# Design review: a minibinder against a Sporichthya nuclear transport factor 2 family protein

Target sequence: MSMPAVLEDFFAAIEKRDVEAMSACFTEDATYATAVPLPALVGREAIVTMFGSLLGAVGSARFEIVGYTVDGDRVWTERIDHFTFGDRPVAIECMGVFELVEGDRIKAVRDYVDMNTWRERKGA

Starting binder sequence: SDEEKKEIIKKLIEIKKKFTKMVDEIIEKIEEIIEKLKEDDDDDDDDEEREELIQKLRSLIALLLHLNAIFVDKIEDKIRELQQ

Predicted structure:
């Protein structure tokens, strides 16, 4: 199965830093867990606020898809998320699952990431 | 001058600490509200509304933590820039 269009749109919106396009990818009541098991962001507004702040703070952002599997309304992704902070490139490996509503919009995201590695790479 | 840079760095460190302390205090108050909501769960008619409010409060905590981390990262980047 090919990558659902809504996920391609979401990843493109991140790279283009297009917050409106990114917002349109989510249902109104969507959830986004940025690092399981930390509490998830609940609702499109909270997700957009967090991503807007993040995208405003970095020089660039790109979610590189290393591989993925589509299983009905779930898409399991292996990613490398690339950012620049000031003049420093920082990347982090992430496994994320996207739950879709009838293949149309994102209802839930759960990302699994090594937060200690992330902190070390940002601080180095 | 180097002395001006040192003074700016001191101010940036102070701002970082004050902001983080304020965020921590707000989160602590939100956690107190959540705990009170969990203690008052005897009313069957309000269970869905109460759980929805708890979930929104937890989301607010998650958002505050992310915004604090983003702010701290920006401050630390500026400090590193000034030290070069």
């Amino acid at each position: 199965m090919s990558m659902p269009a809504v996920l391609e749109d979401f990843f493109a919106a991140i790279e283009k830093r297009d917050v409106e396009a990114m917002s349109a990818c989510f249902t109104e009541d969507a959830t986004y867990a940025t690092a399981v098991p930390l509490p998830a962001l609940v609702g499109r507004e909270a997700i957009v606020t967090m991503f807007g702040s993040l995208l405003g703070a970095v020089g660039s952002a790109r979610f590189e898809i290393v591989g993925y599997t589509v299983d009905g309304d779930r898409v399991w992704t292996e990613r490398i998320d690339h950012f620049t902070f000031g003049d420093r490139p920082v990347a982090i490996e992430c496994m994320g699952v996207f739950e879709l509503v009838e293949g149309d919009r994102i209802k839930a995201v759960r990302d699994y990431v090594d937060m200690n590695t992330w902190r070390e790479r940002k601080g180095a | 001058s180097d002395e001006e840079k040192k003074e700016i760095i001191k101010k940036l460190i102070e701002i970082k600490k004050k902001f983080t302390k304020m965020v921590d205090e707000i989160i602590e108050k939100i956690e107190e509200i959540i705990e009170k909501l969990k203690e008052d769960d005897d009313d069957d008619d309000d269970d869905e509304e109460r759980e929805e409010l708890i979930q929104k409060l937890r989301s607010l905590i998650a958002l505050l933590l992310h915004l604090n981390a983003i702010f701290v990262d920006k401050i630390e980047d500026k400090i590193r820039e000034l030290q070069q």

The target was a nuclear transport factor 2 family protein from Sporichthya, or possibly one domain of it. The 84-residue binder engaged it through its second helix. At one end of the site, binder Ser59 and Ala62 lay against the target's Pro39–Val42 stretch. In the middle, binder Leu63, His66, Ile70 and Lys74 followed the target helix that carries Thr49, Met50, Ser53, Leu54 and Ala57. At the other end, binder Asp73 paired with target Lys122, while binder Arg80 sat near the like-charged target Arg88.

All structures were modeled, and each binding outcome is a prediction from the modeled interface, not a measurement. Each candidate was built on, and compared with, the best design so far, called the parent sequence.

## 1. Q55M/H66W/D73Y

The binder bearing Q55M/H66W/D73Y was predicted to stick to the target worse than the parent sequence and was dropped. Binder His66 had hydrogen-bonded to target Thr34 and rested against Met50, Asp73 had formed the salt bridge to target Lys122, and Gln55 had only grazed target Val42. The candidate could not be placed reliably. Lost charge pairing and tryptophan's bulk were plausible causes, but neither was isolated.

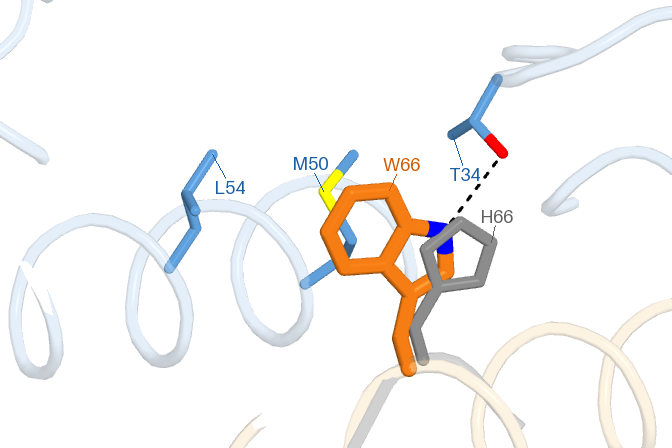
H66W is shown with target Thr34, Met50 and Leu54, with the old side chain gray, the new one orange and target residues blue. Only one of the repeated predictions is pictured each time, with dashes for its possible hydrogen bonds; the text counts only contacts that most of the models share.

## 2. Q55M/S59V/R80Y

Computationally, the binder carrying Q55M/S59V/R80Y bound unfavorably compared with the parent sequence, which was retained. Binder Ser59 had nestled against target Leu41 and Val42, hydrogen-bonding to the Val42 backbone. Valine has no hydroxyl for that role, a loss that may have outweighed any relief from removing a positive charge near target Arg88. No dependable pose emerged to confirm this.

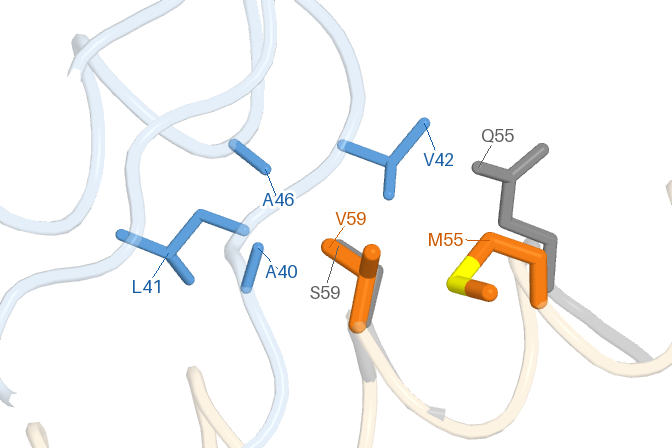
S59V and Q55M are overlaid on the parent's pose beside target Ala40, Leu41, Val42 and Ala46.

## 3. D77V

The predicted effect of D77V on binding was strongly positive. Binder Asp77 had only skimmed target Phe85, Gly86 and Arg88, whereas valine settled against Phe85 and Gly86. Binder His66 also gained contact with target Leu41, and Asp73 with target Phe85. A compact hydrophobic group probably suited this aromatic patch better than a carboxylate, which is costly to strip of water. D77V was carried forward.

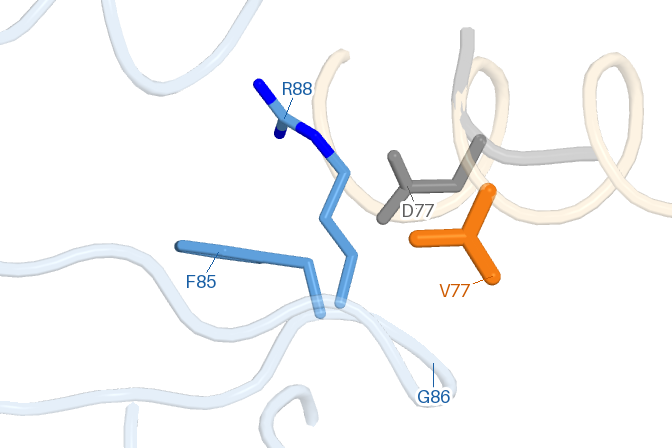
D77V is shown with target Phe85, Gly86 and Arg88.

## 4. A62Q

With A62Q, the modeled association with the target seemed to deteriorate sharply, and the candidate was set aside. Binder Ala62 had rested against target Pro39, and the glutamine variant had no reliable placement. The contacts therefore did not explain the loss.

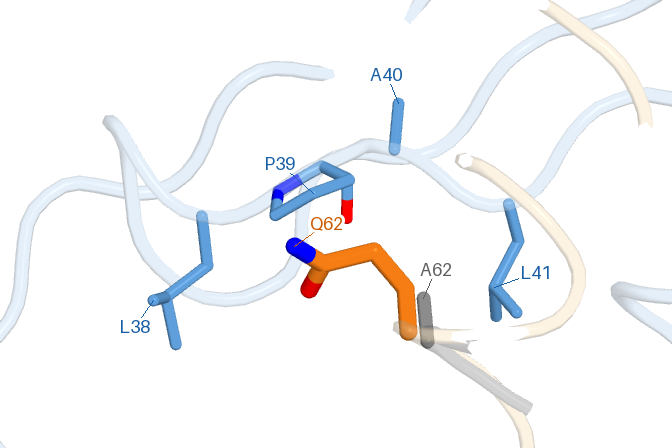
A62Q is overlaid on the parent's pose beside target Leu38, Pro39, Ala40 and Leu41.

## 5. A69E

Per the model, binding after A69E moved upward relative to the parent sequence. Binder Ala69 had scarcely reached target Lys122, but glutamate formed salt bridges with both Arg119 and Lys122. Its length and negative charge apparently complemented this basic target helix, alongside binder Asp73. A69E joined D77V in the parent sequence.

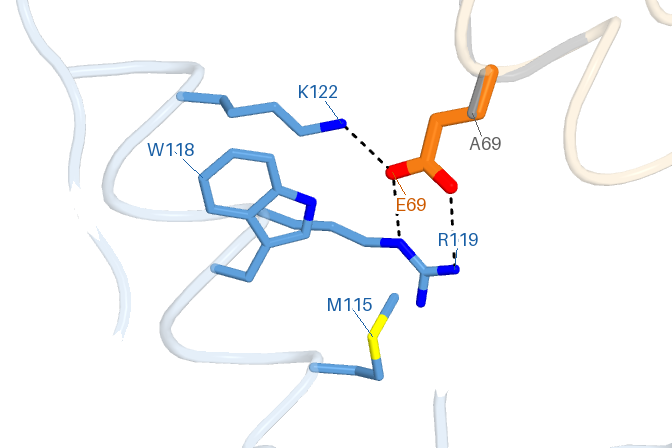
A69E is shown with target Met115, Trp118, Arg119 and Lys122.

## 6. Q55H/S59A/I70K

In the Q55H/S59A/I70K variant, the predicted bond with the target was far weaker than in the parent sequence, so it was discarded. Binder Gln55 had contacted target Val42, Ser59 had hydrogen-bonded to that residue's backbone, and Ile70 had covered target Ser53 and Leu54. The new pose was uncertain. Removing the serine hydroxyl or bringing a charge up to target Leu54 could each have contributed.

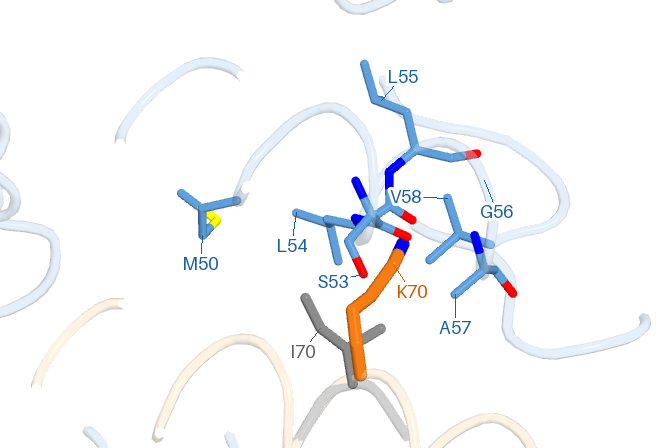
I70K is overlaid on the parent's pose near target Met50, Ser53, Leu54 and Ala57.

## 7. L63I/H66F/V77S

The binder bearing L63I/H66F/V77S was expected to stick far worse than the parent sequence and was not kept. Binder Leu63 had touched target Leu41, Thr49 and Met50, while isoleucine reached only Met50. Binder Phe66 added contact with target Leu54 but lost the hydrogen bond to Thr34, and binder Ser77 let go of target Phe85.

Nearby contacts shifted too. Binder Ile61 and Ala62 gained contacts along target Pro39–Leu41, while Gln55 left target Val42 and Ser59 left target Leu41. The gains apparently did not offset the losses.

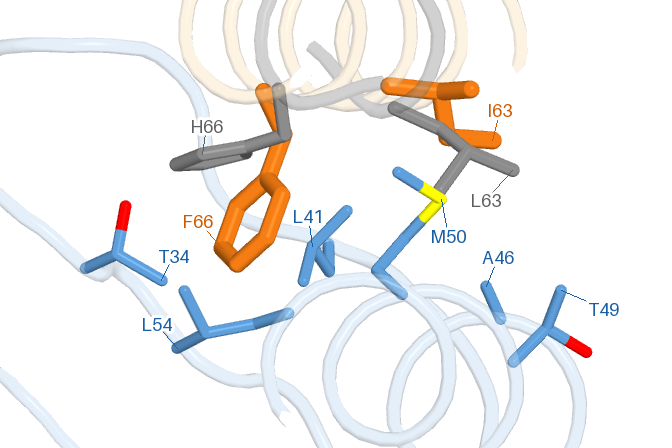
H66F and L63I are shown with target Thr34, Leu41, Thr49, Met50 and Leu54.

## 8. E69S/V77F/R80F

Computationally, the binder carrying E69S/V77F/R80F bound very unfavorably compared with the parent sequence, which stood. Binder Glu69 had bridged to target Arg119 and Lys122, and Val77 had met target Phe85. Binder Arg80, despite the like charge, had leaned on target Arg88 and hydrogen-bonded to the target's Ala124 backbone. With no trustworthy pose, lost polar contacts and crowding by the new rings both remained possible explanations.

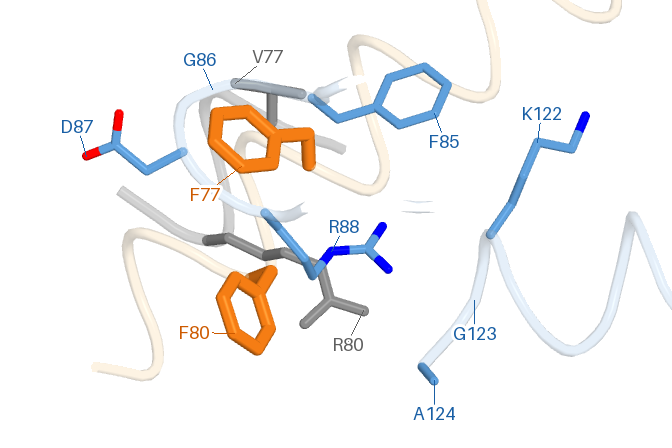
R80F and V77F are shown with target Phe85 through Arg88 and Lys122 through Ala124.

## 9. R58Q

The predicted effect of R58Q on binding was about neutral, and Arg58 stayed. Arginine and glutamine at this binder position each merely brushed target Pro39, suggesting that the positive charge contributed little at this edge of the site.

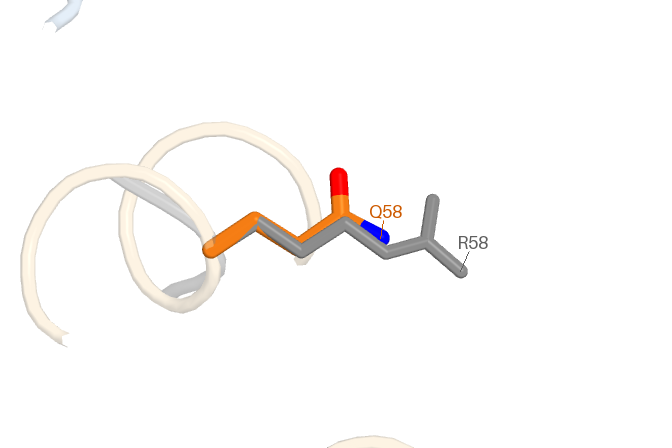
R58Q is shown with no target residue close enough to draw.

## 10. E3A/M22K/A62Q

With E3A/M22K/A62Q, the modeled association seemed to improve, and all three substitutions entered the parent sequence. Positions 3 and 22, in the binder's first helix, had no lasting target contact before or after. Binder Gln62 lay against target Pro39, as alanine had. Binder Arg58 now also rested on that proline and Leu67 reached target Thr49, while Leu63 lost target Leu41.

A62Q alone had fared much worse in candidate 4, before Glu69 was present. Its effect therefore seemed to depend on the surrounding sequence, and no single substitution could be credited here.

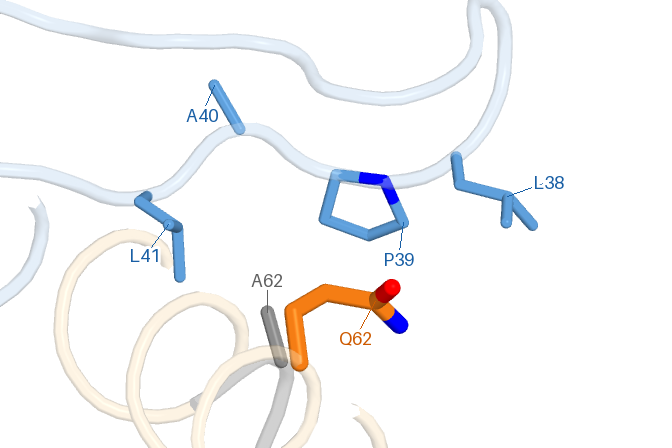
A62Q is shown with target Leu38, Pro39, Ala40 and Leu41.

## 11. R58Y/L63K/D73E

Per the model, binding after R58Y/L63K/D73E moved steeply downward, leaving the parent sequence in place. Binder Arg58 had contacted target Pro39, Leu63 had sat among target Ala46, Thr49 and Met50, and Asp73 had engaged target Phe85 and Lys122. The candidate's placement was unresolved. Lysine in the largely nonpolar seat of Leu63 was a likely liability, although the tyrosine or the longer acid may also have mattered.

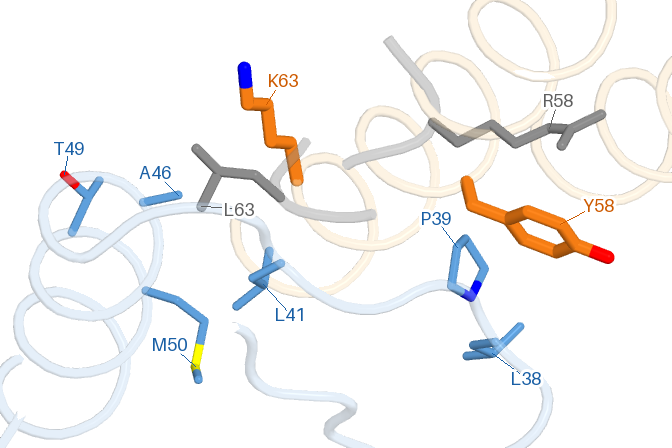
L63K and R58Y are shown with target Pro39, Leu41, Ala46, Thr49 and Met50.

## 12. E28A

In the E28A variant, the computed bond with the target was about as strong as in the parent sequence. Neither glutamate nor alanine at this position in the binder's first helix held a target contact, which fitted the result. The substitution was not adopted.

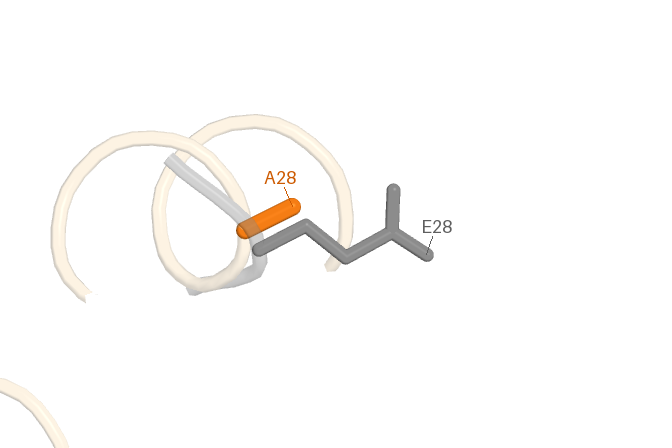
E28A is shown with no target residue in drawing range.

## 13. L63M/I70L/K74H

The binder bearing L63M/I70L/K74H was predicted to stick much less well than the parent sequence and was dropped. Binder Met63 kept leucine's partners and added target Leu41, while Leu70 kept isoleucine's and added target Ala57. However, binder His74 lost lysine's contact with that alanine, and Leu67 came away from target Thr49. The contacts did not readily explain so large a decline, though exact side-chain shape may have mattered more than reach.

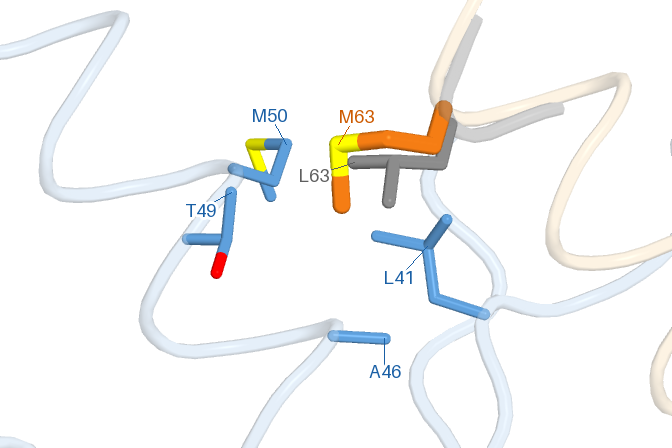
L63M is shown with target Leu41, Ala46, Thr49 and Met50.

## 14. K17A/I30L/E81K

Computationally, the binder carrying K17A/I30L/E81K bound comparably to the parent sequence, which was retained. Binder positions 17 and 30 in the first helix and 81 in the second made no persistent target contact in either version. That probably explained why even a charge reversal was tolerated.

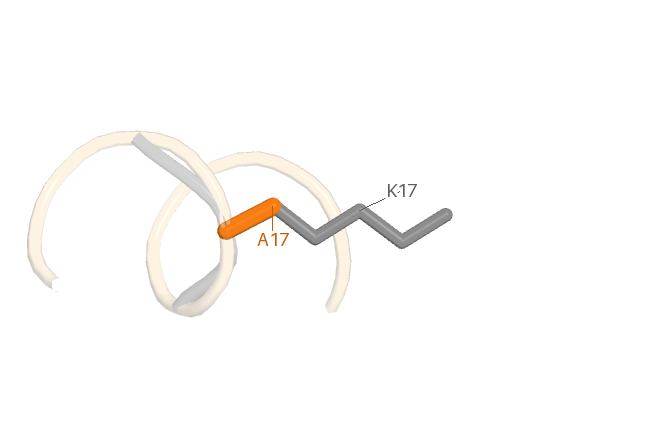
K17A is shown without target residues, none being near enough.

## 15. K11E/D44G/E76N

The modeled effect of K11E/D44G/E76N on binding was roughly neutral, and none was carried forward. Each altered a binder charge, but neither the old nor the new residues steadily engaged the target. Charge outside the contact face again appeared to matter little.

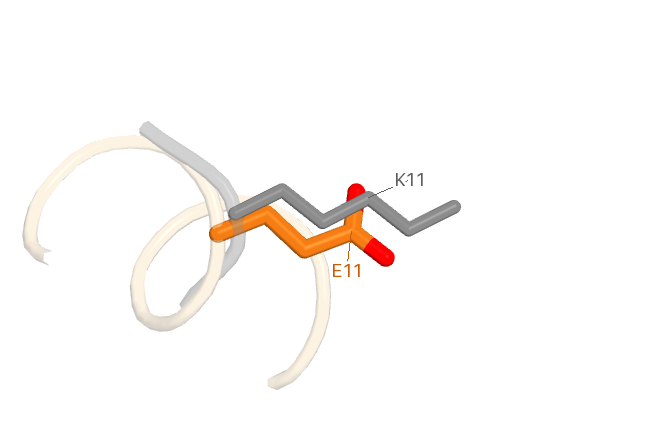
K11E is shown with no target residue near enough to include.

## 16. L63Q/H66F/K74M

With L63Q/H66F/K74M, the predicted association seemed to deteriorate greatly, and the parent sequence stood. Binder Gln63 brought a polar side chain against target Leu41, Ala46 and Met50, and both it and binder Leu67 were out of contact with target Thr49. Binder Met74 preserved the contact with target Ala57. As in candidate 7, Phe66 reached target Leu54 but gave up the hydrogen bond to Thr34. Mismatched polarity at positions 63 and 66 was a reasonable explanation, though their effects were not separated.

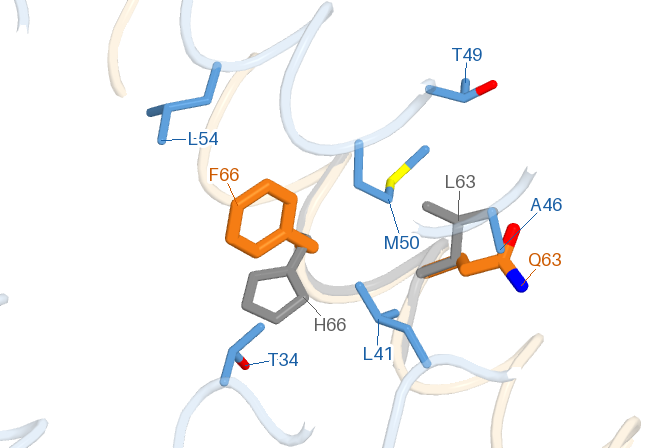
L63Q and H66F are shown with target Thr34, Leu41, Ala46, Thr49, Met50 and Leu54.

## The best design and what the predictions favor

Candidate 10 was the best overall. It carried E3A/M22K/A62Q/A69E/D77V and was predicted to bind far better than the starting design, with a confidently modeled interface.

Final sequence: SDAEKKEIIKKLIEIKKKFTKKVDEIIEKIEEIIEKLKEDDDDDDDDEEREELIQKLRSLIQLLLHLNEIFVDKIEVKIRELQQ

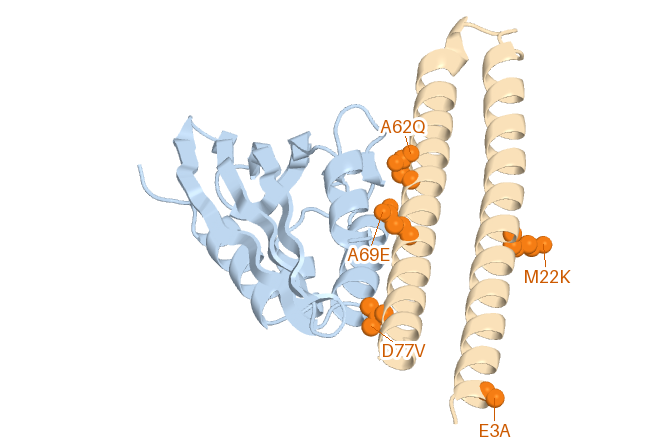
The final complex is shown with the target pale blue, the binder pale orange and side chains that differ from the start as orange spheres.

The predictions favored a binder helix whose chemistry changed along its length to match the target. The clearest evidence came from single substitutions: a compact hydrophobic valine at binder position 77 against target Phe85, and a glutamate at 69 facing target Arg119 and Lys122, next to the salt bridge from binder Asp73.

They also favored keeping binder Ser59 for its hydrogen bond to the target's Val42 backbone, His66 for its bond to target Thr34, and the aliphatic Leu63 and Ile70 against the target's Ala46–Leu54 stretch, supported by binder Leu67 and Lys74. Binder Arg80 hydrogen-bonded to the backbone of target Gly123 and Ala124, so its nearness to Arg88 was not sufficient reason to replace it. These preferences were less certain, resting on modeled contacts and combined substitutions. Binder Gln62, against target Pro39, depended on context, and changes away from the interface were mostly neutral.

The changes to avoid, each seen only in combinations predicted to bind worse, were removing the hydroxyl at binder position 59, placing phenylalanine or tryptophan at 66, losing the acids at 69 or 73, making 77 polar or bulky, and replacing Leu63 or Ile70, even with similar hydrophobic residues.